User: The target is a MafI family immunity protein from Enterobacteriaceae: MDIKYKEIEAKLFELIDMLKTCFTQTELDEVIEFIKYNEYGLALDTVIDIIIEEDKKINNDILNMMIKLSNIMNLDSESLNKKMIAYIL

The starting binder is an antibody Fv: VH: QVQLVQSGAEVKKPGASVKVSCKASGYTSTRYFIHWVRQAPGQGLEWMGWIYFSSGLTNYTQMFQGRVTMTRDTSISTAYMEVSRLRSDDTAVYYCARAAVIKGSIPGLDVWGKGTTVTVSS VL: QSALTQPPSASGSPGQSVTISCTGTSSNIGDDDDVSWYQQHPGKAPKLMIYEVSKRPSGVPDRFSGSKSGNTASLTVSGLQAEDEADYYCSSLGIDIEIVFGGGTKLTVL

Backbone model:
């Protein structure tokens, strides 16, 4: 496993731990399944989708971790930030 | 029940493109994959790639990289697969099939369209 | 050649059992890899019969069973019936959610 992928994986599990305050275990398992298949972008997309669909409220620490992950994976962090504004405590 | 309804048969000349549609019905979520699988006459199943319906993210088999494009329109619950620069050996039945993510599991391709026959005549 | 090797044909008499093998490598049929089996009648779309090595979808009879040992998955069809005559494909679900199909096995019920 590439060292970069190990860093992304570790941060995704940190995010999962932070999300235990507002996600159910079933929701977290869906995110973990994508990590199993090295689909880290889909794992983050799943977090975003669940927040929106289930109207979850997240703190700034969670948002900052999501933005950090998006940047490391070269995804669109501006779009992510815009999508999450309505869901911040 | 969940169904996948595909567009009708196509006859094309070499060098043309074909775009096949796959409309999903009975779905309450966009968190599923649409896989595209083709089958040439008398041959086995060949995976082409997937699109994740929610985000539009795709993954294509290397053989089709640069020739296949998968898209979707969430407003009408429809996925599309387009193959460009068609050759006679692209003659096949093209299936769309769903994989849903359920309780941290992906239970295989549980719903299939009936297939779209694409004939590339030389 | 398919990356998953199946015998091209198999046969049995009504009431007997037949086992179809699907052999890969540790990279596609290893300890953590999911294996599915599909049944396809002529002119029809494939139908999922087994997923996650040994699980049956609702509506699939329990005479269809799946297993895995080492890098070989097996589909066993017991109590063979005429309707079981079809092509059978194994598949593995791998990294990046890529699917690999076996070459297919034509099952004939004699």

Where does it sit?

Model: On a mostly helical site, where target Phe34, Tyr37 and Leu42 offer hydrophobic surface among the acidic Glu30, Glu33, Glu39, Asp45, Asp49 and Glu53. Numbering is sequential along each chain, not by an antibody scheme. All structures and outcomes here are computed predictions, untested by experiment.

User: The first step is light I97L. What happens?

Model: Light Ile97, in CDR-L3, rests against target Phe34, Tyr37 and Glu39. The replacement ranks about level with the start, which remains the baseline. Leucine keeps the same partners, so either hydrophobic shape seems to fit.

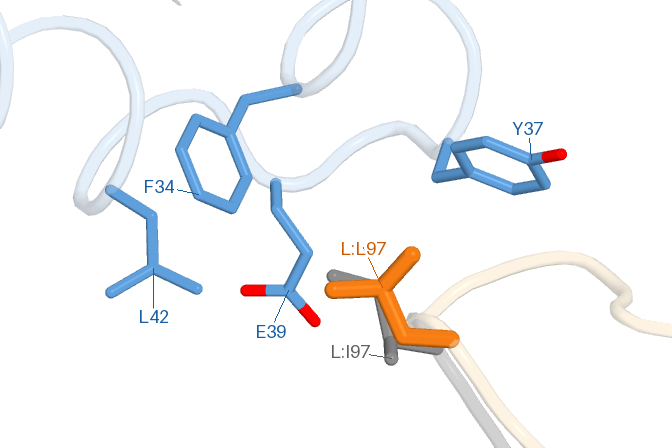
Light I97L near target Phe34, Tyr37 and Glu39, with the old side chain gray, the new one orange and target residues blue. In every panel, a dashed line is a polar contact in that particular model; the text counts only contacts that most of the models share.

User: And light I95E?

Model: Light Ile95 lies against target Tyr37 and Asn38. Predicted binding hardly changes. Glutamate trades that packing for a hydrogen bond to Asn38, apparently an even exchange.

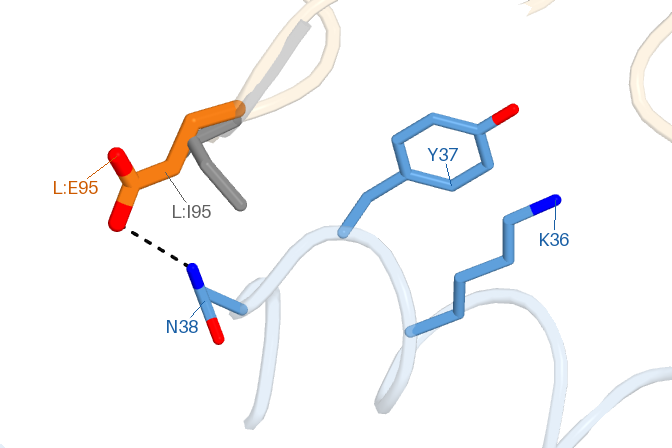
Light I95E with target Lys36, Tyr37 and Asn38.

User: What about heavy L57R/light D34N?

Model: Heavy Leu57, in CDR-H2, touches target Leu42. Light Asp34, in CDR-L1, hydrogen-bonds to target Tyr37 but sits near the like-charged Glu33. The pair comes out far ahead in the prediction and becomes the baseline. Arginine lies along target Gly41 and Leu42 and forms a salt bridge with Asp45, while asparagine keeps the Tyr37 bond without the repulsion. Either or both could explain the gain.

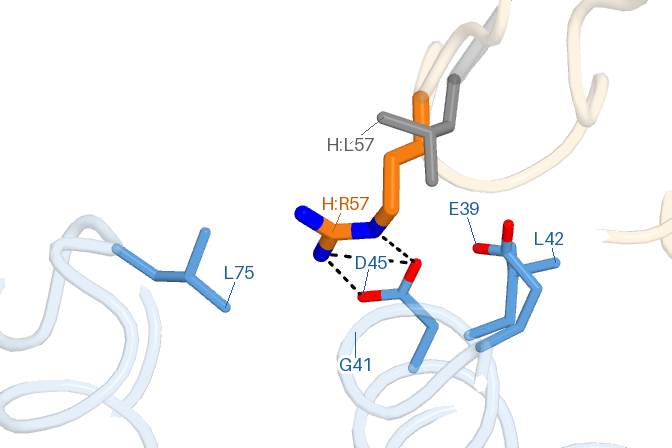
Heavy L57R with target Gly41, Leu42 and Asp45.

User: How does heavy R57H/light I97K fare?

Model: Heavy Arg57 holds that salt bridge, and light Ile97 contacts target Phe34, Tyr37 and Glu39. This design ranks far lower. The prediction cannot place it reliably, so there are no contacts to explain why.

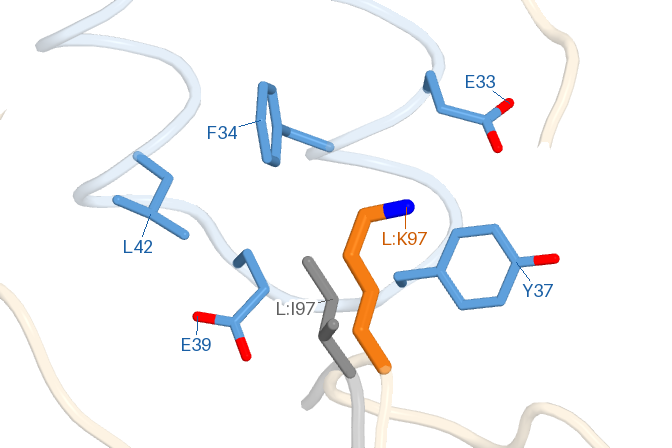
Light I97K with target Phe34, Tyr37 and Glu39.

User: Light D96Y?

Model: Light Asp96 makes a backbone-to-backbone hydrogen bond with target Tyr37, its charge close to target Glu39. The ranking is essentially unchanged, and aspartate stays. Tyrosine leans on target Asn38 and removes the repulsion but loses the backbone bond, changes that may offset each other.

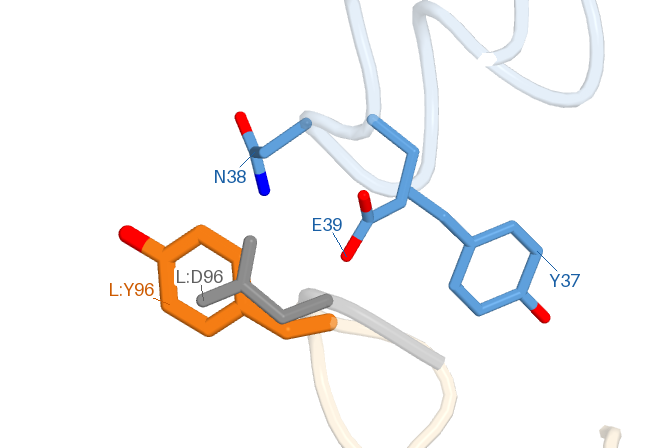
Light D96Y with target Tyr37, Asn38 and Glu39.

User: What does heavy S54A do?

Model: Heavy Ser54, in CDR-H2, hydrogen-bonds to target Asp49. The replacement is predicted to impair binding severely. Alanine has no hydroxyl and only grazes Asp49, which suggests that this small polar contact matters greatly.

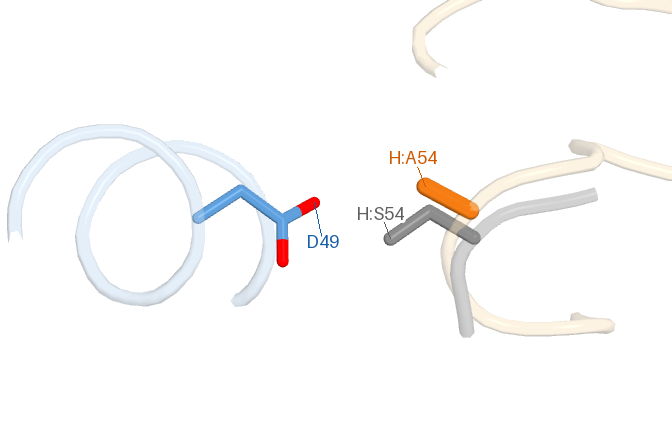
Heavy S54A with target Asp49.

User: And heavy G104S?

Model: Heavy Gly104, in CDR-H3, just brushes target Asp29, Glu30 and Glu33. The result is roughly a tie, so the baseline stands. Serine settles against Asp29, a contact probably too peripheral to matter.

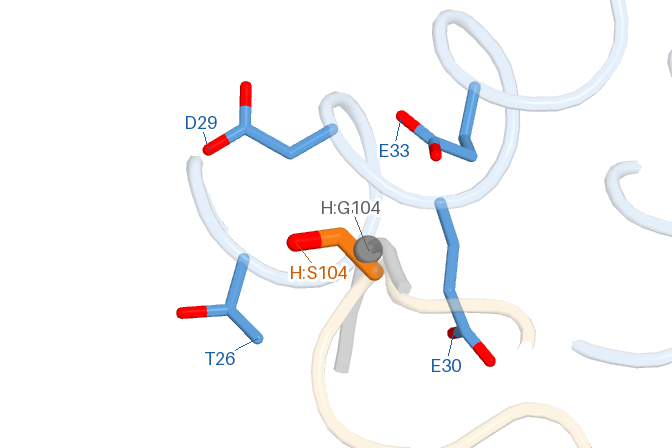
Heavy G104S with target Asp29, Glu30 and Glu33.

User: What about heavy R57Y?

Model: Heavy Arg57 covers target Gly41 and Leu42 and pairs with Asp45. The variant is expected to be a much weaker binder. Tyrosine keeps the packing but loses the salt bridge, and heavy Ser55 loses its own hydrogen bond to Asp45. Packing alone apparently cannot stand in for this polar network.

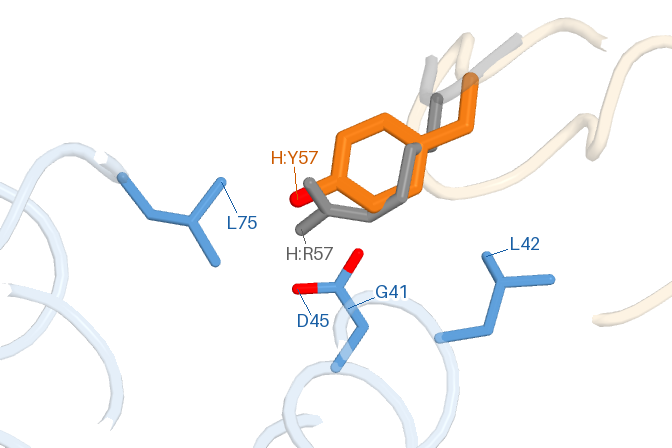
Heavy R57Y with target Gly41, Leu42 and Asp45.

User: Next, heavy S105D/light D96G?

Model: Heavy Ser105 scarcely reaches target Glu33, and light Asp96 bonds to the backbone of target Tyr37, near Glu39. The pair comes out about even and is not kept. The new aspartate finds no steady partner, while glycine preserves the backbone bond. Removing the charge at light 96 again brings no evident gain.

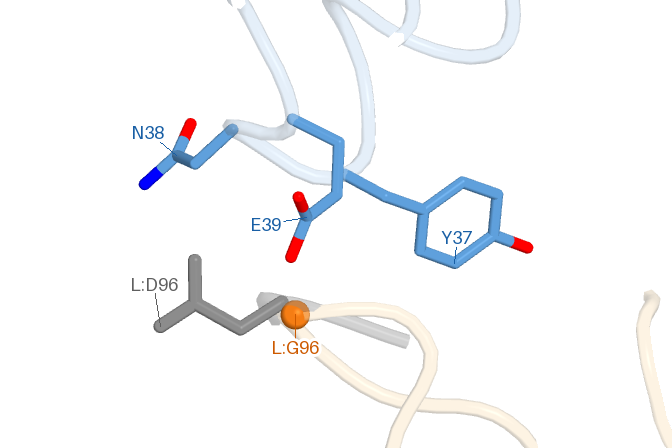
Light D96G with target Tyr37, Asn38 and Glu39.

User: How about heavy R31H/G104A?

Model: Heavy Arg31, in CDR-H1, forms salt bridges with target Glu30 and Glu53, while heavy Gly104 skims Asp29, Glu30 and Glu33. This design comes out behind in the prediction. Histidine hydrogen-bonds to Glu53 but makes neither bridge, and alanine touches Asp29. The lost bridges are the likelier cause, though neither replacement is tried alone.

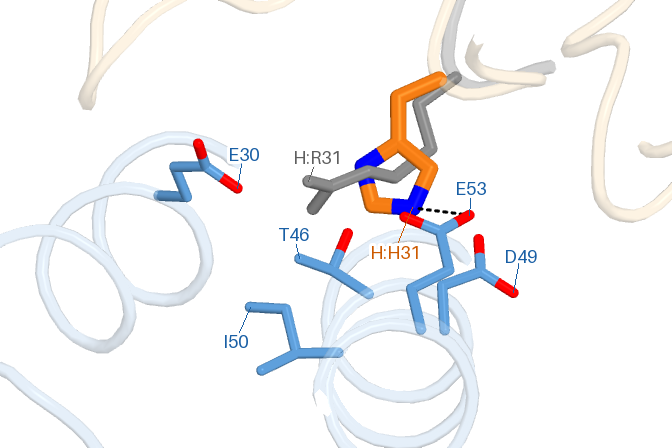
Heavy R31H with target Glu30, Asp49 and Glu53.

User: And heavy R57Y/light N34D?

Model: Heavy Arg57 pairs with target Asp45, and light Asn34 bonds to target Tyr37. The combination ranks far lower. Asp45 again loses both heavy-chain partners, and the aspartate keeps the Tyr37 bond but restores negative charge beside target Glu33. The tyrosine alone causes a large drop, so the aspartate's share is unclear.

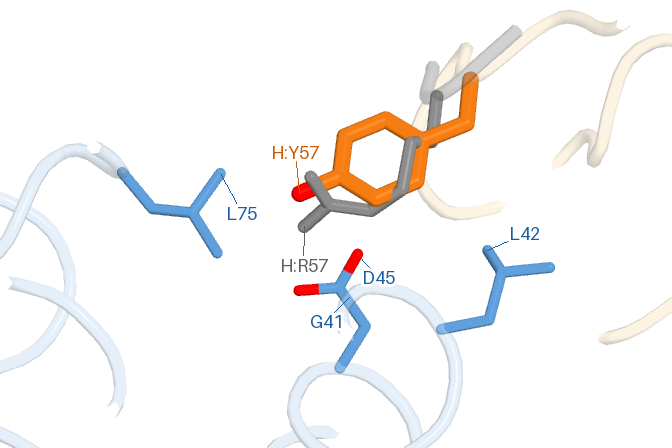
Heavy R57Y with target Gly41, Leu42, Asp45 and Leu75.

User: What happens with heavy S54T/R57K?

Model: Heavy Ser54 and Arg57 engage target Asp49 and Asp45, respectively. These replacements are predicted to impair binding greatly. Threonine hardly meets Asp49, lysine pairs with target Glu39 instead of Asp45, and heavy Ser55 lets go of Asp45 too. Shape and reach seem to matter beyond a hydroxyl or a charge, though the two effects cannot be separated.

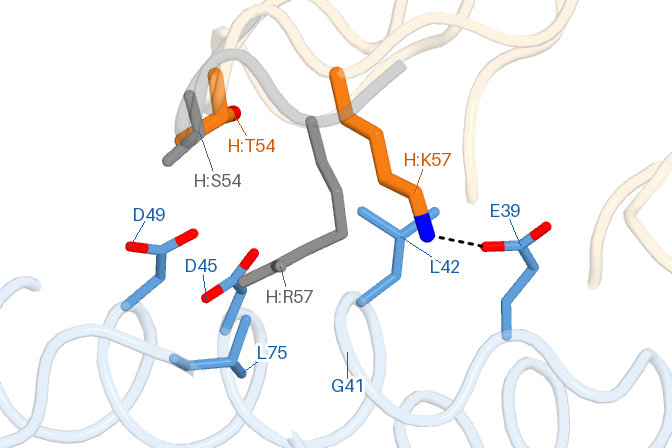
Heavy S54T/R57K with target Glu39, Asp45 and Asp49.

User: Light D96N?

Model: Light Asp96 still bonds to the backbone of target Tyr37, with its charge near Glu39. This variant is expected to be a stronger binder and becomes the baseline. Asparagine keeps that bond and adds hydrogen bonds to target Glu39 and the backbone of Asn38. Since the tyrosine and glycine designs also remove the charge without a gain, the new bonds probably make the difference.

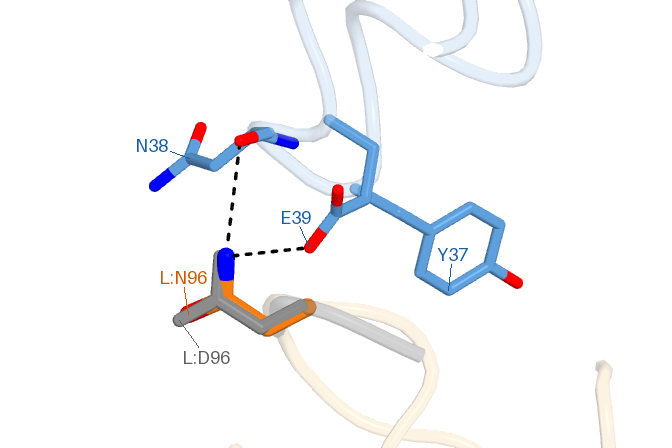
Light D96N with target Tyr37, Asn38 and Glu39.

User: What about light D32R/N34Y?

Model: Light Asp32 has only a glancing contact with target Tyr37, to which light Asn34 hydrogen-bonds. The pair ranks lower than the new baseline. Arginine stays marginal, while tyrosine rests against Tyr37 and bonds to target Glu33 instead. Losing the Tyr37 bond or adding bulk may be responsible, but neither replacement is isolated.

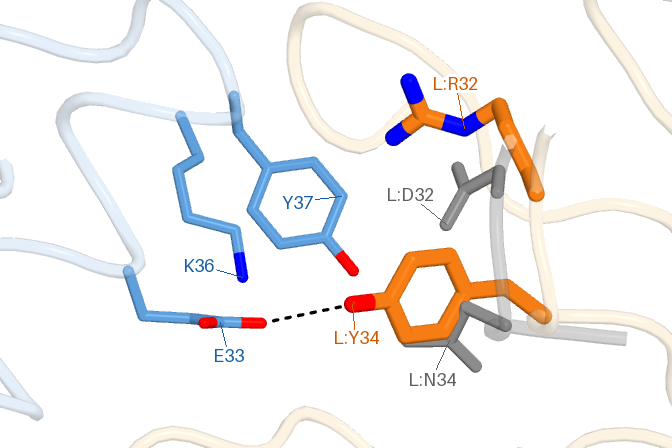
Light D32R/N34Y with target Glu33, Lys36 and Tyr37.

User: And heavy A100T/S105L?

Model: In CDR-H3, heavy Ala100 has no steady target contact, and heavy Ser105 only grazes target Glu33. Predicted binding stays about the same, as does the baseline. Neither new side chain engages the target any further, which probably explains the tolerance.

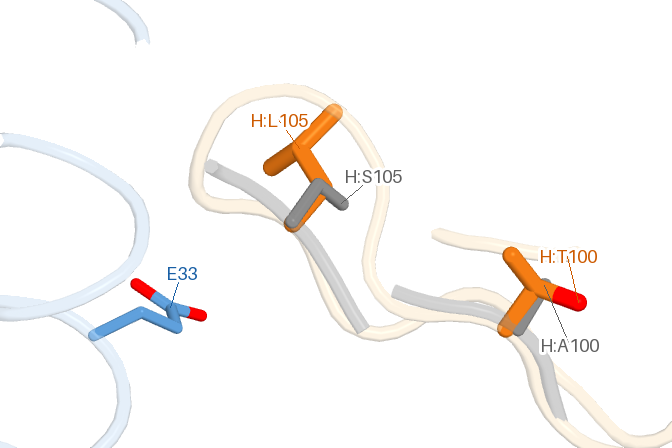
Heavy A100T/S105L with target Glu33.

User: How does heavy R57G/light L93Q fare?

Model: Heavy Arg57 now spans target Gly41, Leu42 and Leu75 while bridging to Asp45, and light Leu93 sits against target Tyr37. The design comes out far behind in the prediction. Glycine makes no stable contact, and glutamine scarcely reaches Tyr37. Heavy Ser55 also loses Asp45, and heavy Ile106 loses Tyr37. Both parts of the interface appear to loosen, so either replacement may contribute.

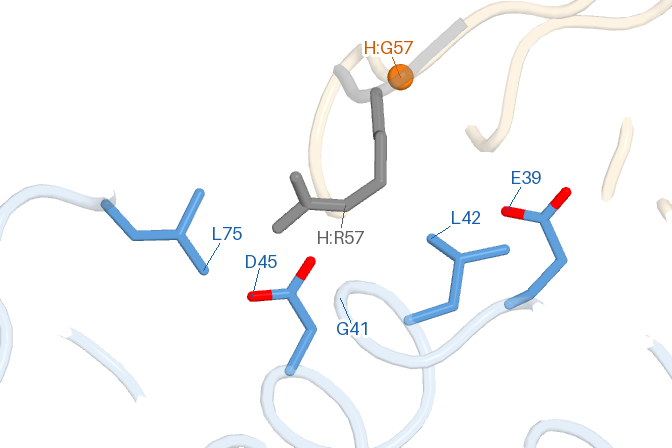
Heavy R57G with target Gly41, Leu42, Asp45 and Leu75.

User: Which design is best overall?

Model: The one carrying heavy L57R and light D34N/D96N: VH: QVQLVQSGAEVKKPGASVKVSCKASGYTSTRYFIHWVRQAPGQGLEWMGWIYFSSGRTNYTQMFQGRVTMTRDTSISTAYMEVSRLRSDDTAVYYCARAAVIKGSIPGLDVWGKGTTVTVSS VL: QSALTQPPSASGSPGQSVTISCTGTSSNIGDDDNVSWYQQHPGKAPKLMIYEVSKRPSGVPDRFSGSKSGNTASLTVSGLQAEDEADYYCSSLGINIEIVFGGGTKLTVL

It ranks far higher than the start, and its interface is predicted with moderate confidence.

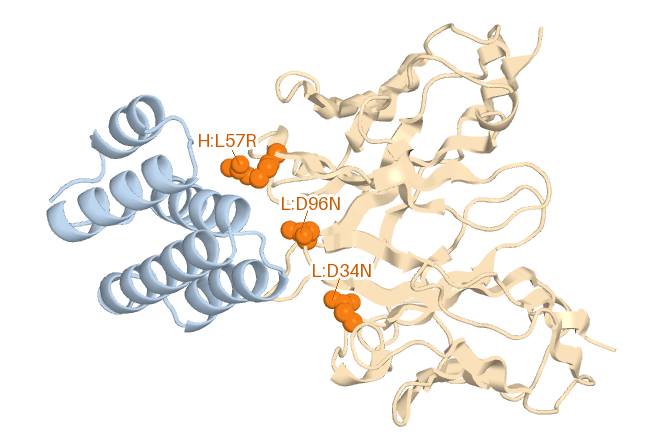
The whole final complex, with the target pale blue, the binder pale orange and side chains that differ from the start as orange spheres.

User: So what does this target want from a binder?

Model: The predictions favor well-placed positive charges and hydrogen-bond donors facing the target's acids. The clearest cases are arginine at heavy 57, joining heavy Ser55 on target Asp45, and serine at heavy 54 for target Asp49. They also favor asparagine at light 96 for target Asn38 and Glu39. Arginine at heavy 31, bridging target Glu30 and Glu53, and asparagine at light 34, bonding to target Tyr37, look preferable too, though only from paired replacements.

Hydrophobic side chains cover target Phe34, Tyr37 and Leu42 in the model: heavy Phe33, Trp50, Tyr52, Val101 and Ile106, all left unvaried, plus light Leu93 and either isoleucine or leucine at light 97. Heavy 100, 104 and 105 and light 95 tolerate some change without evident gain.

The predictions argue against giving up the Asp45 and Asp49 contacts, against trading salt bridges for packing alone, and against assuming that similar side chains are interchangeable in CDR-H2.